# Designing a minibinder for a clan AA aspartic protease

The target is a clan AA aspartic protease from Armatimonas, possibly a single domain of it.

Target sequence: MRGAVQNLQACLTVRLILPSGHQVGLEFVVDTGFEGALALPLETIAQLKLPFELELDSVLADGNAVPTPVHSATILWQNKQIDVAILGLGERPLLGTALLADYRLTVDFFESGQVTVLPITV

Starting binder sequence: NKKKKGKKYKITVELSAGGKSETLKFTIPSLSANQLIAALLLVRFTVKDPEMKEQAVSQLIEAFRELQ

A model of the two together, with the target as the first chain:
Amino acid sequence: MRGAVQNLQACLTVRLILPSGHQVGLEFVVDTGFEGALALPLETIAQLKLPFELELDSVLADGNAVPTPVHSATILWQNKQIDVAILGLGERPLLGTALLADYRLTVDFFESGQVTVLPITV
Amino acid sequence: NKKKKGKKYKITVELSAGGKSETLKFTIPSLSANQLIAALLLVRFTVKDPEMKEQAVSQLIEAFRELQ
């Protein structure tokens, strides 16, 4: 897969297959500190009508839980259709290390610099 | 599903390995395959330690069976 750097952020377009059967391309920021597959703002999830599956509760240091809705989506990733969990959080679409496993991420950190996610071959 | 909206299942998964512990709490609207698959995908992607991952998978499957 190929994308570009914008404002020193590595960006990739991922195609989602919506429940209607329509496909939409969304721009994601690659975040190597995000351990999930994908995160989307709640507003984006609602606009795309991604099915709700469950709520993940976490315990903060002060003992308060912050519930995170978990939705599902089918995406085109590396020429394959795969199902992924979508975390409903944040203000930007994020792509995490769960999708990068077994791939080489290459980023040229300048404006319009190349971003690639390619199979690791021996 | 015979249950109407408003029923929720609370599942707590307690993980322990190498002197560390972690707790995941799920609120699940139904016990269908979709919810189990979503929980398992979440564990697969977010729990790093292999021993903790195995514990989480086992506890989720058991919880879904017992709540049926």

All structures and effects described here come from comparing computed models of the interface, and none has been measured.

## Step 1: K25R

Q: Lys25, on the binder's second strand, forms a backbone-to-backbone hydrogen bond with target Asp57 and rests against that residue. How does K25R compare with the parent sequence, meaning the best design so far?

A: It ranks about the same, so the parent stays. Arg25 makes the same contacts, probably because the hydrogen bond belongs to the main chain and both side chains are long and positively charged.

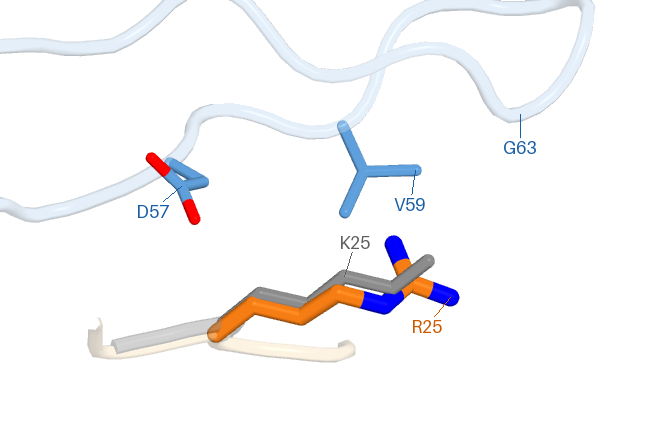
K25R near target Asp57, Val59 and Gly63, with the old side chain in gray, the new one in orange and target residues in blue. Here and below, any dashes link polar atoms that lie close in one sampled model; the text goes by what most predictions agree on, which may be fewer bonds.

## Step 2: P29Q

Q: Binder Pro29 sits in the loop after the second strand and leans on target Phe52. What does P29Q do?

A: The design ranks far lower and is dropped. No reliable bound arrangement is predicted. Proline may both hold the loop in shape and offer the aromatic ring a compact nonpolar surface, roles that suit flexible, polar glutamine poorly.

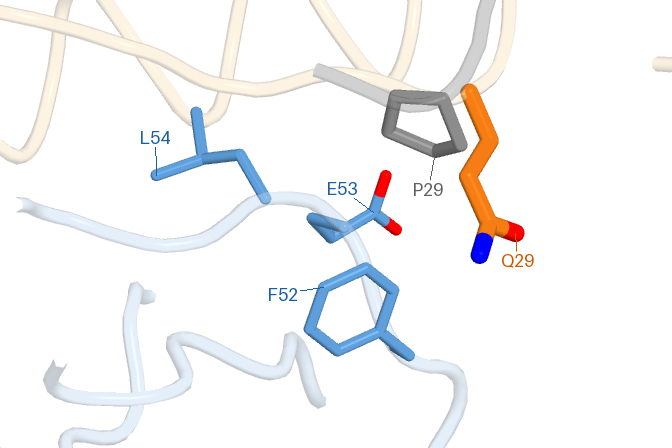
P29Q beside target Phe52, Glu53 and Leu54.

## Step 3: L42I

Q: In the binder's first helix, Leu42 nestles against target Leu56 and Val70. What is the effect of L42I?

A: This substitution is expected to help, and it enters the parent sequence. Ile42 touches the same residues, while binder Ala38 gains contact with target Leu54. Moving the side-chain branch nearer the backbone may let the helix settle more snugly on this hydrophobic patch.

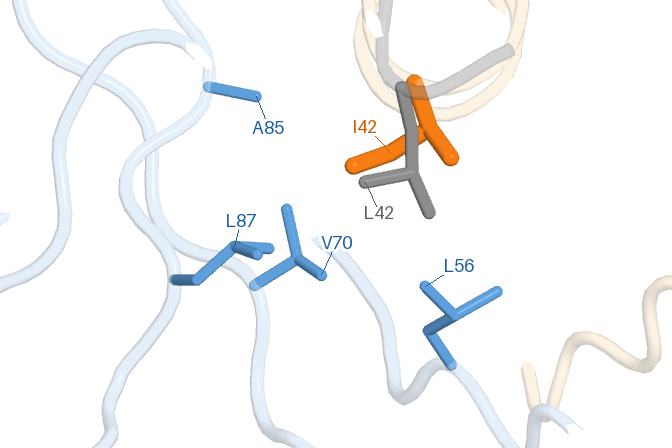
L42I among target Leu56, Val70, Ala85 and Leu87.

## Step 4: Q35R

Q: Gln35, early in the same binder helix, hydrogen-bonds to target Glu53. How does Q35R fare?

A: It ranks lower and is not kept. Arg35 lies against Glu53, forms a salt bridge with it and hydrogen-bonds to the backbone of target Phe52 and Glu53. These contacts look favorable and do not explain the drop.

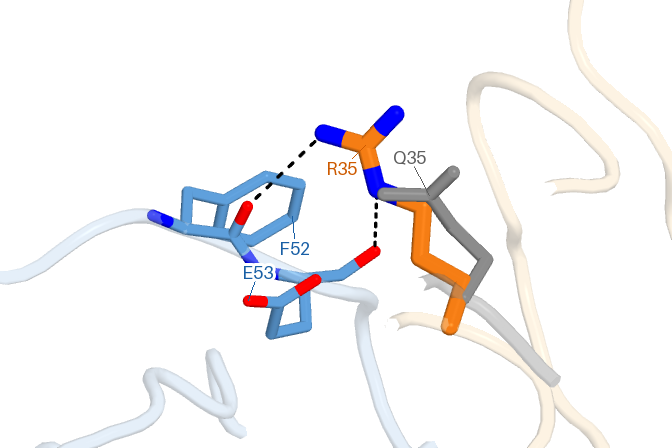
Q35R with target Phe52 and Glu53.

## Step 5: A39L

Q: Ala39, also in the binder's first helix, only grazes target Leu54. What follows from A39L?

A: The substitution is expected to hurt badly, and Ala39 stays. The variant cannot be placed on the target with confidence. There may be too little room for leucine, which could crowd either the interface or the binder's own core.

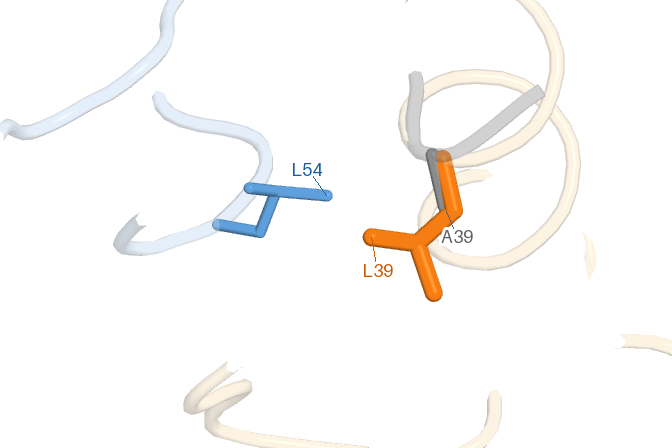
A39L near target Leu54.

## Step 6: N34Y

Q: Binder Asn34, near the start of that helix, makes slight contact with target Glu53. Where does N34Y rank?

A: It ranks far lower than the parent sequence and is discarded. The prediction yields no dependable complex, so the cause is uncertain. A bulky ring may not fit here, or the small polar asparagine may support the beginning of the helix.

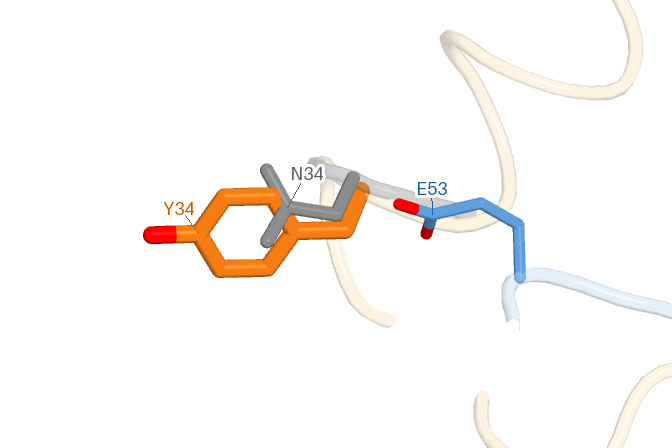
N34Y near target Glu53.

## Step 7: P29L

Q: In the current parent sequence, the binder's loop residue Pro29 touches target Phe52 and Glu53. What happens with P29L?

A: The ranking falls much lower, and proline is retained. As with glutamine, no trustworthy binding mode emerges. Since polar and hydrophobic replacements both fare poorly, proline's ring shape and backbone restraint probably matter more than its nonpolar character alone.

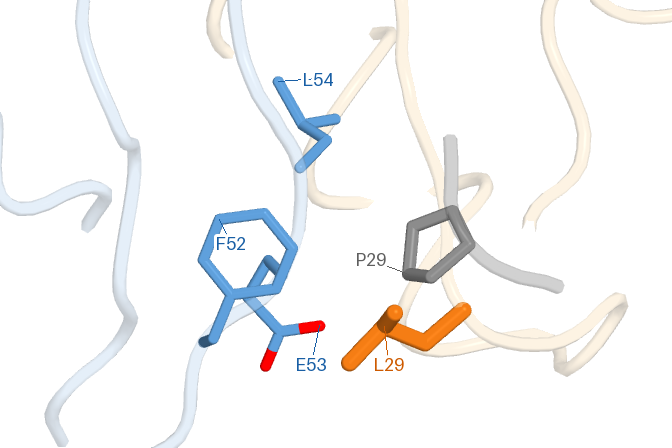
P29L beside target Phe52, Glu53 and Leu54.

## Step 8: F26Y

Q: Phe26, on the binder's second strand, lies against target Leu54 and Leu56. What does F26Y change?

A: The ranking is essentially unchanged, and Phe26 remains. Tyr26 covers the same leucines. The aromatic ring appears to do the work, with the added hydroxyl tolerated but offering no clear benefit.

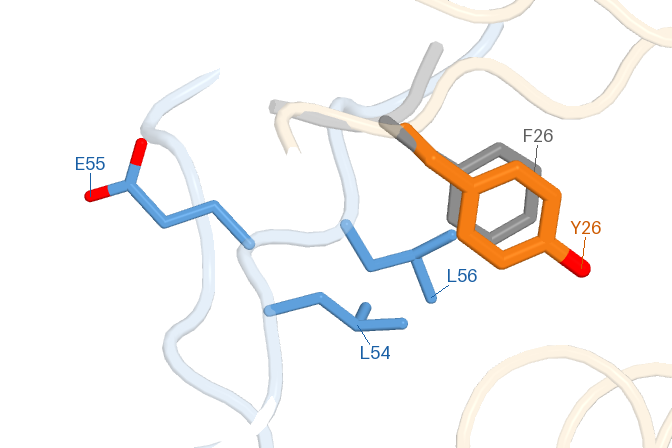
F26Y alongside target Leu54, Glu55 and Leu56.

## Step 9: I42P

Q: Binder Ile42 contacts target Leu56 and Val70 from within the first helix. How does I42P compare?

A: Proline is expected to hurt severely, so isoleucine stays. The modelled placement on the target becomes unreliable. Proline lacks the backbone NH needed for helical hydrogen bonding, so it likely distorts the helix while also filling the patch less well than leucine or isoleucine.

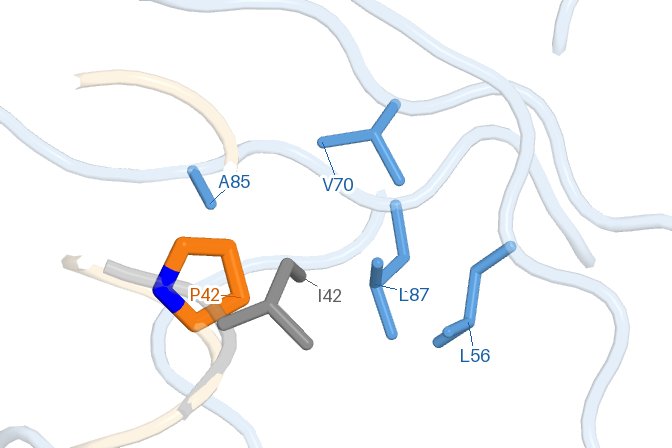
I42P overlaid on the parent's pose, with target Leu56, Val70, Ala85 and Leu87.

## Step 10: I28K

Q: Ile28, at the end of the binder's second strand, rests on target Leu54. What is the result of I28K?

A: The variant ranks far lower and is set aside. No convincing complex is predicted. Lysine probably brings a charge into a nonpolar environment, where losing its surrounding water is costly.

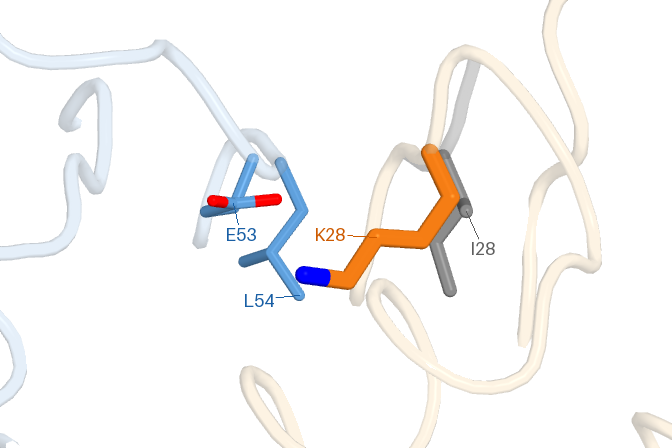
I28K overlaid on the parent's pose, with target Glu53 and Leu54.

## Step 11: T46F

Q: Thr46, late in the binder's first helix, has no consistent contact with the target. What does T46F do?

A: It ranks higher and becomes the new parent sequence. Phe46 reaches target Glu35, Gly36 and Leu87. The large ring seems to fill space that threonine leaves open, lying against a target loop and a hydrophobic strand residue.

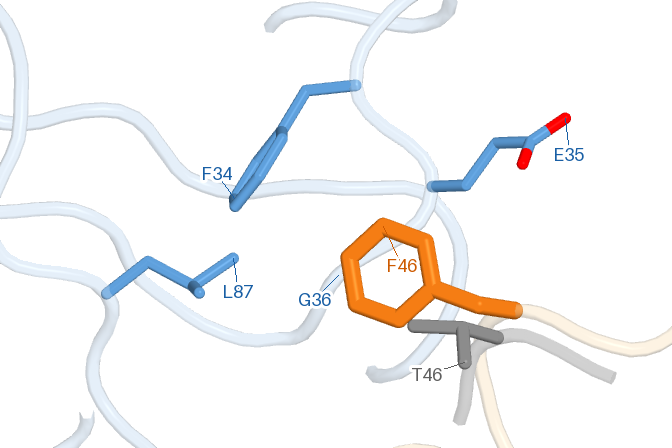
T46F near target Phe34, Glu35, Gly36 and Leu87.

## Step 12: V13L

Q: Val13, on the binder's first strand, makes no persistent contact with the target. How does V13L fare?

A: The two designs rank about level, and valine is kept. Leu13 also stays clear of the target, which probably explains the neutral result. Binder Gln35 loses its packing against target Glu53, at no evident cost.

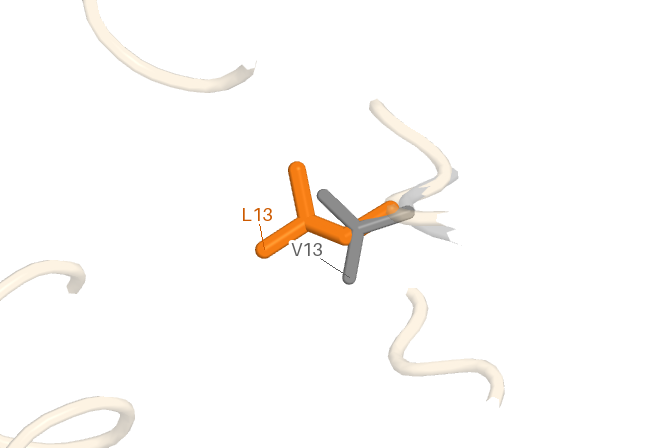
V13L, with no target residue close enough to be drawn.

## Step 13: Q35R

Q: In the parent sequence, which now carries Ile42 and Phe46, binder Gln35 both hydrogen-bonds to and lies against target Glu53. What does Q35R do in this setting?

A: This time it makes no appreciable difference, and Gln35 remains. Arg35 repeats its contacts from step 4, including the salt bridge, while binder Pro29 loses touch with Glu53. The effect seems to depend on the surrounding sequence, but in neither setting does pairing the charges outperform glutamine.

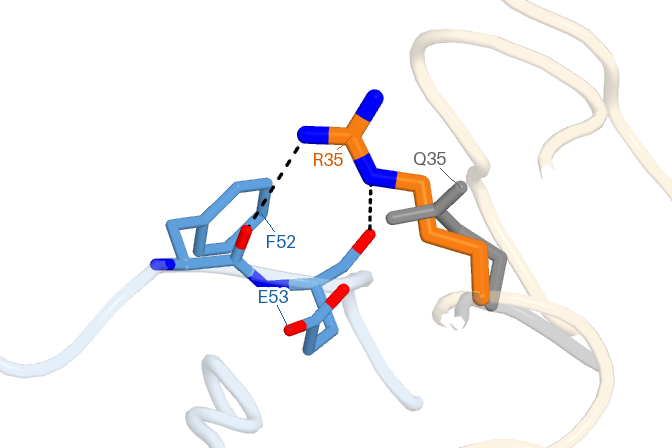
Q35R next to target Phe52 and Glu53.

## Step 14: Q35A

Q: Binder Gln35 still has its hydrogen bond and side-chain packing with target Glu53. What is the effect of Q35A?

A: Alanine ranks far lower and is not adopted. Ala35 merely brushes target Glu53 and Leu54, and binder Pro29 loses contact with Glu53. A salt bridge gained between binder Lys48 and target Glu35 does not compensate. Taken with the arginine results, this suggests that position 35 needs a polar side chain long enough to hydrogen-bond with Glu53.

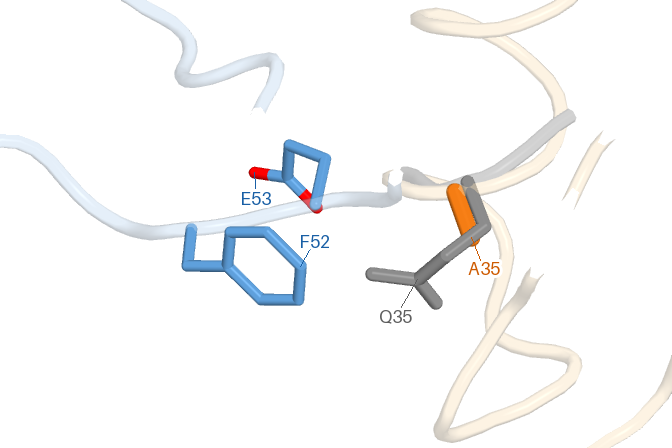
Q35A next to target Phe52 and Glu53.

## Step 15: F45E

Q: Phe45, in the binder's first helix, sits against target Ala37 and Ala98. How does F45E compare?

A: The change is expected to help and is carried forward. Glu45 keeps both contacts, adds packing against target Ala85 and hydrogen-bonds to that residue's backbone. Binder Leu41 gains contact with target Asp83, and binder Arg44 hydrogen-bonds to the Asp83 backbone, although binder Gln35 stops packing against target Glu53. Glutamate's methylene groups probably provide enough nonpolar surface for the small alanines, while its carboxylate finds a main-chain partner that phenylalanine cannot use.

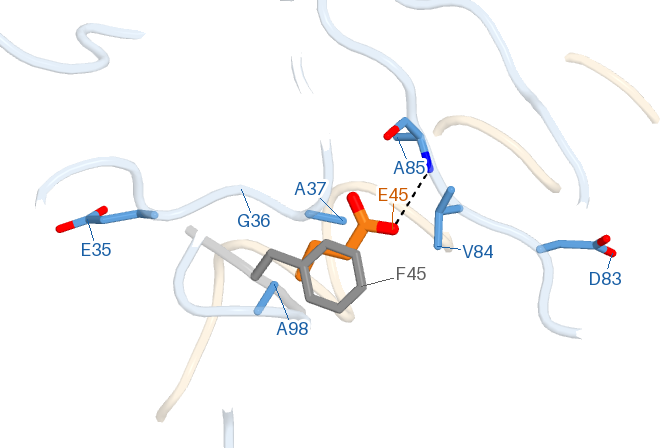
F45E with nearby target residues, including Ala37, Asp83, Ala85 and Ala98.

## Step 16: K25R

Q: The backbone of binder Lys25 now hydrogen-bonds to target Ser58 as well as to the Asp57 backbone. What does K25R do in this parent sequence?

A: The ranking holds roughly steady, so lysine stays. Arg25 preserves the bond to Asp57 but not the one to Ser58, which suggests that the latter contributes little.

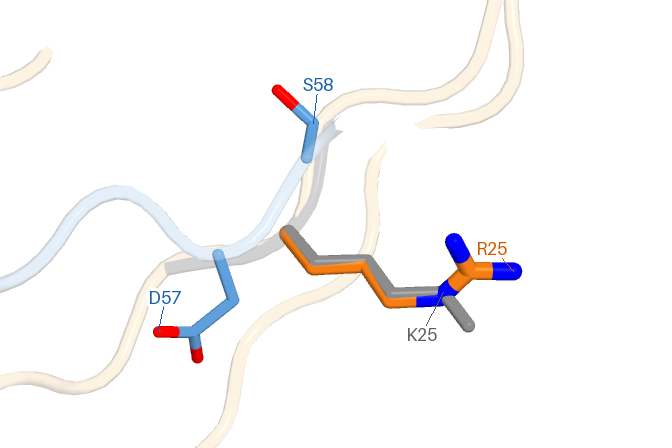
K25R near target Asp57 and Ser58.

## The best design

The best design combines L42I, T46F and F45E. It ranks far higher than the starting binder, and its interface is predicted with confidence.

Final binder sequence: NKKKKGKKYKITVELSAGGKSETLKFTIPSLSANQLIAALLIVREFVKDPEMKEQAVSQLIEAFRELQ

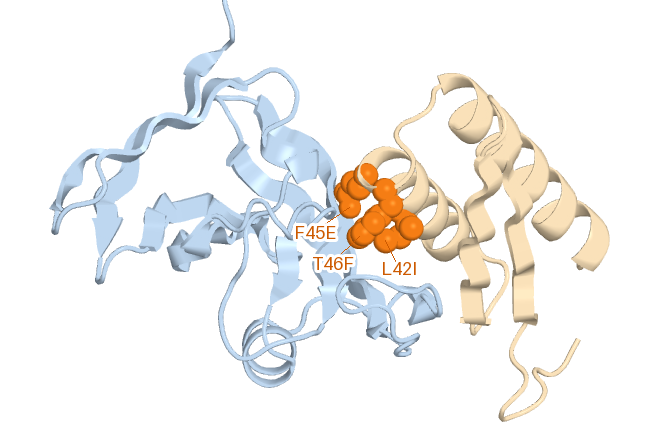
The whole final complex, with the target in pale blue, the binder in pale orange and side chains that differ from the start as orange spheres.

## What this target wants from a binder

The predictions favor a binder strand that pairs with the target's backbone, here through binder Lys25 and Thr27 with target Asp57 and Glu55. Lysine and arginine serve about equally at position 25. Beside this pairing, target Leu54 and Leu56 suit nonpolar partners: an aromatic ring at binder position 26 and isoleucine at 28. Proline is preferred at 29, against target Phe52.

Along the binder helix, the models favor glutamine at 35 to hydrogen-bond with target Glu53, and isoleucine at 42 against target Leu56, Val70 and Ala85. Binder Ala38, Leu41 and Arg44 add contacts, though their alternatives are untested. Glutamate suits position 45, where it reaches the target's Ala85 backbone, and phenylalanine suits 46, against target Glu35, Gly36, Leu60 and Leu87.

The predictions argue against tyrosine at binder position 34, leucine at 39, lysine at 28, proline at 42, alanine at 35, and glutamine or leucine at 29. Arginine at 35 is at best neutral, despite its salt bridge.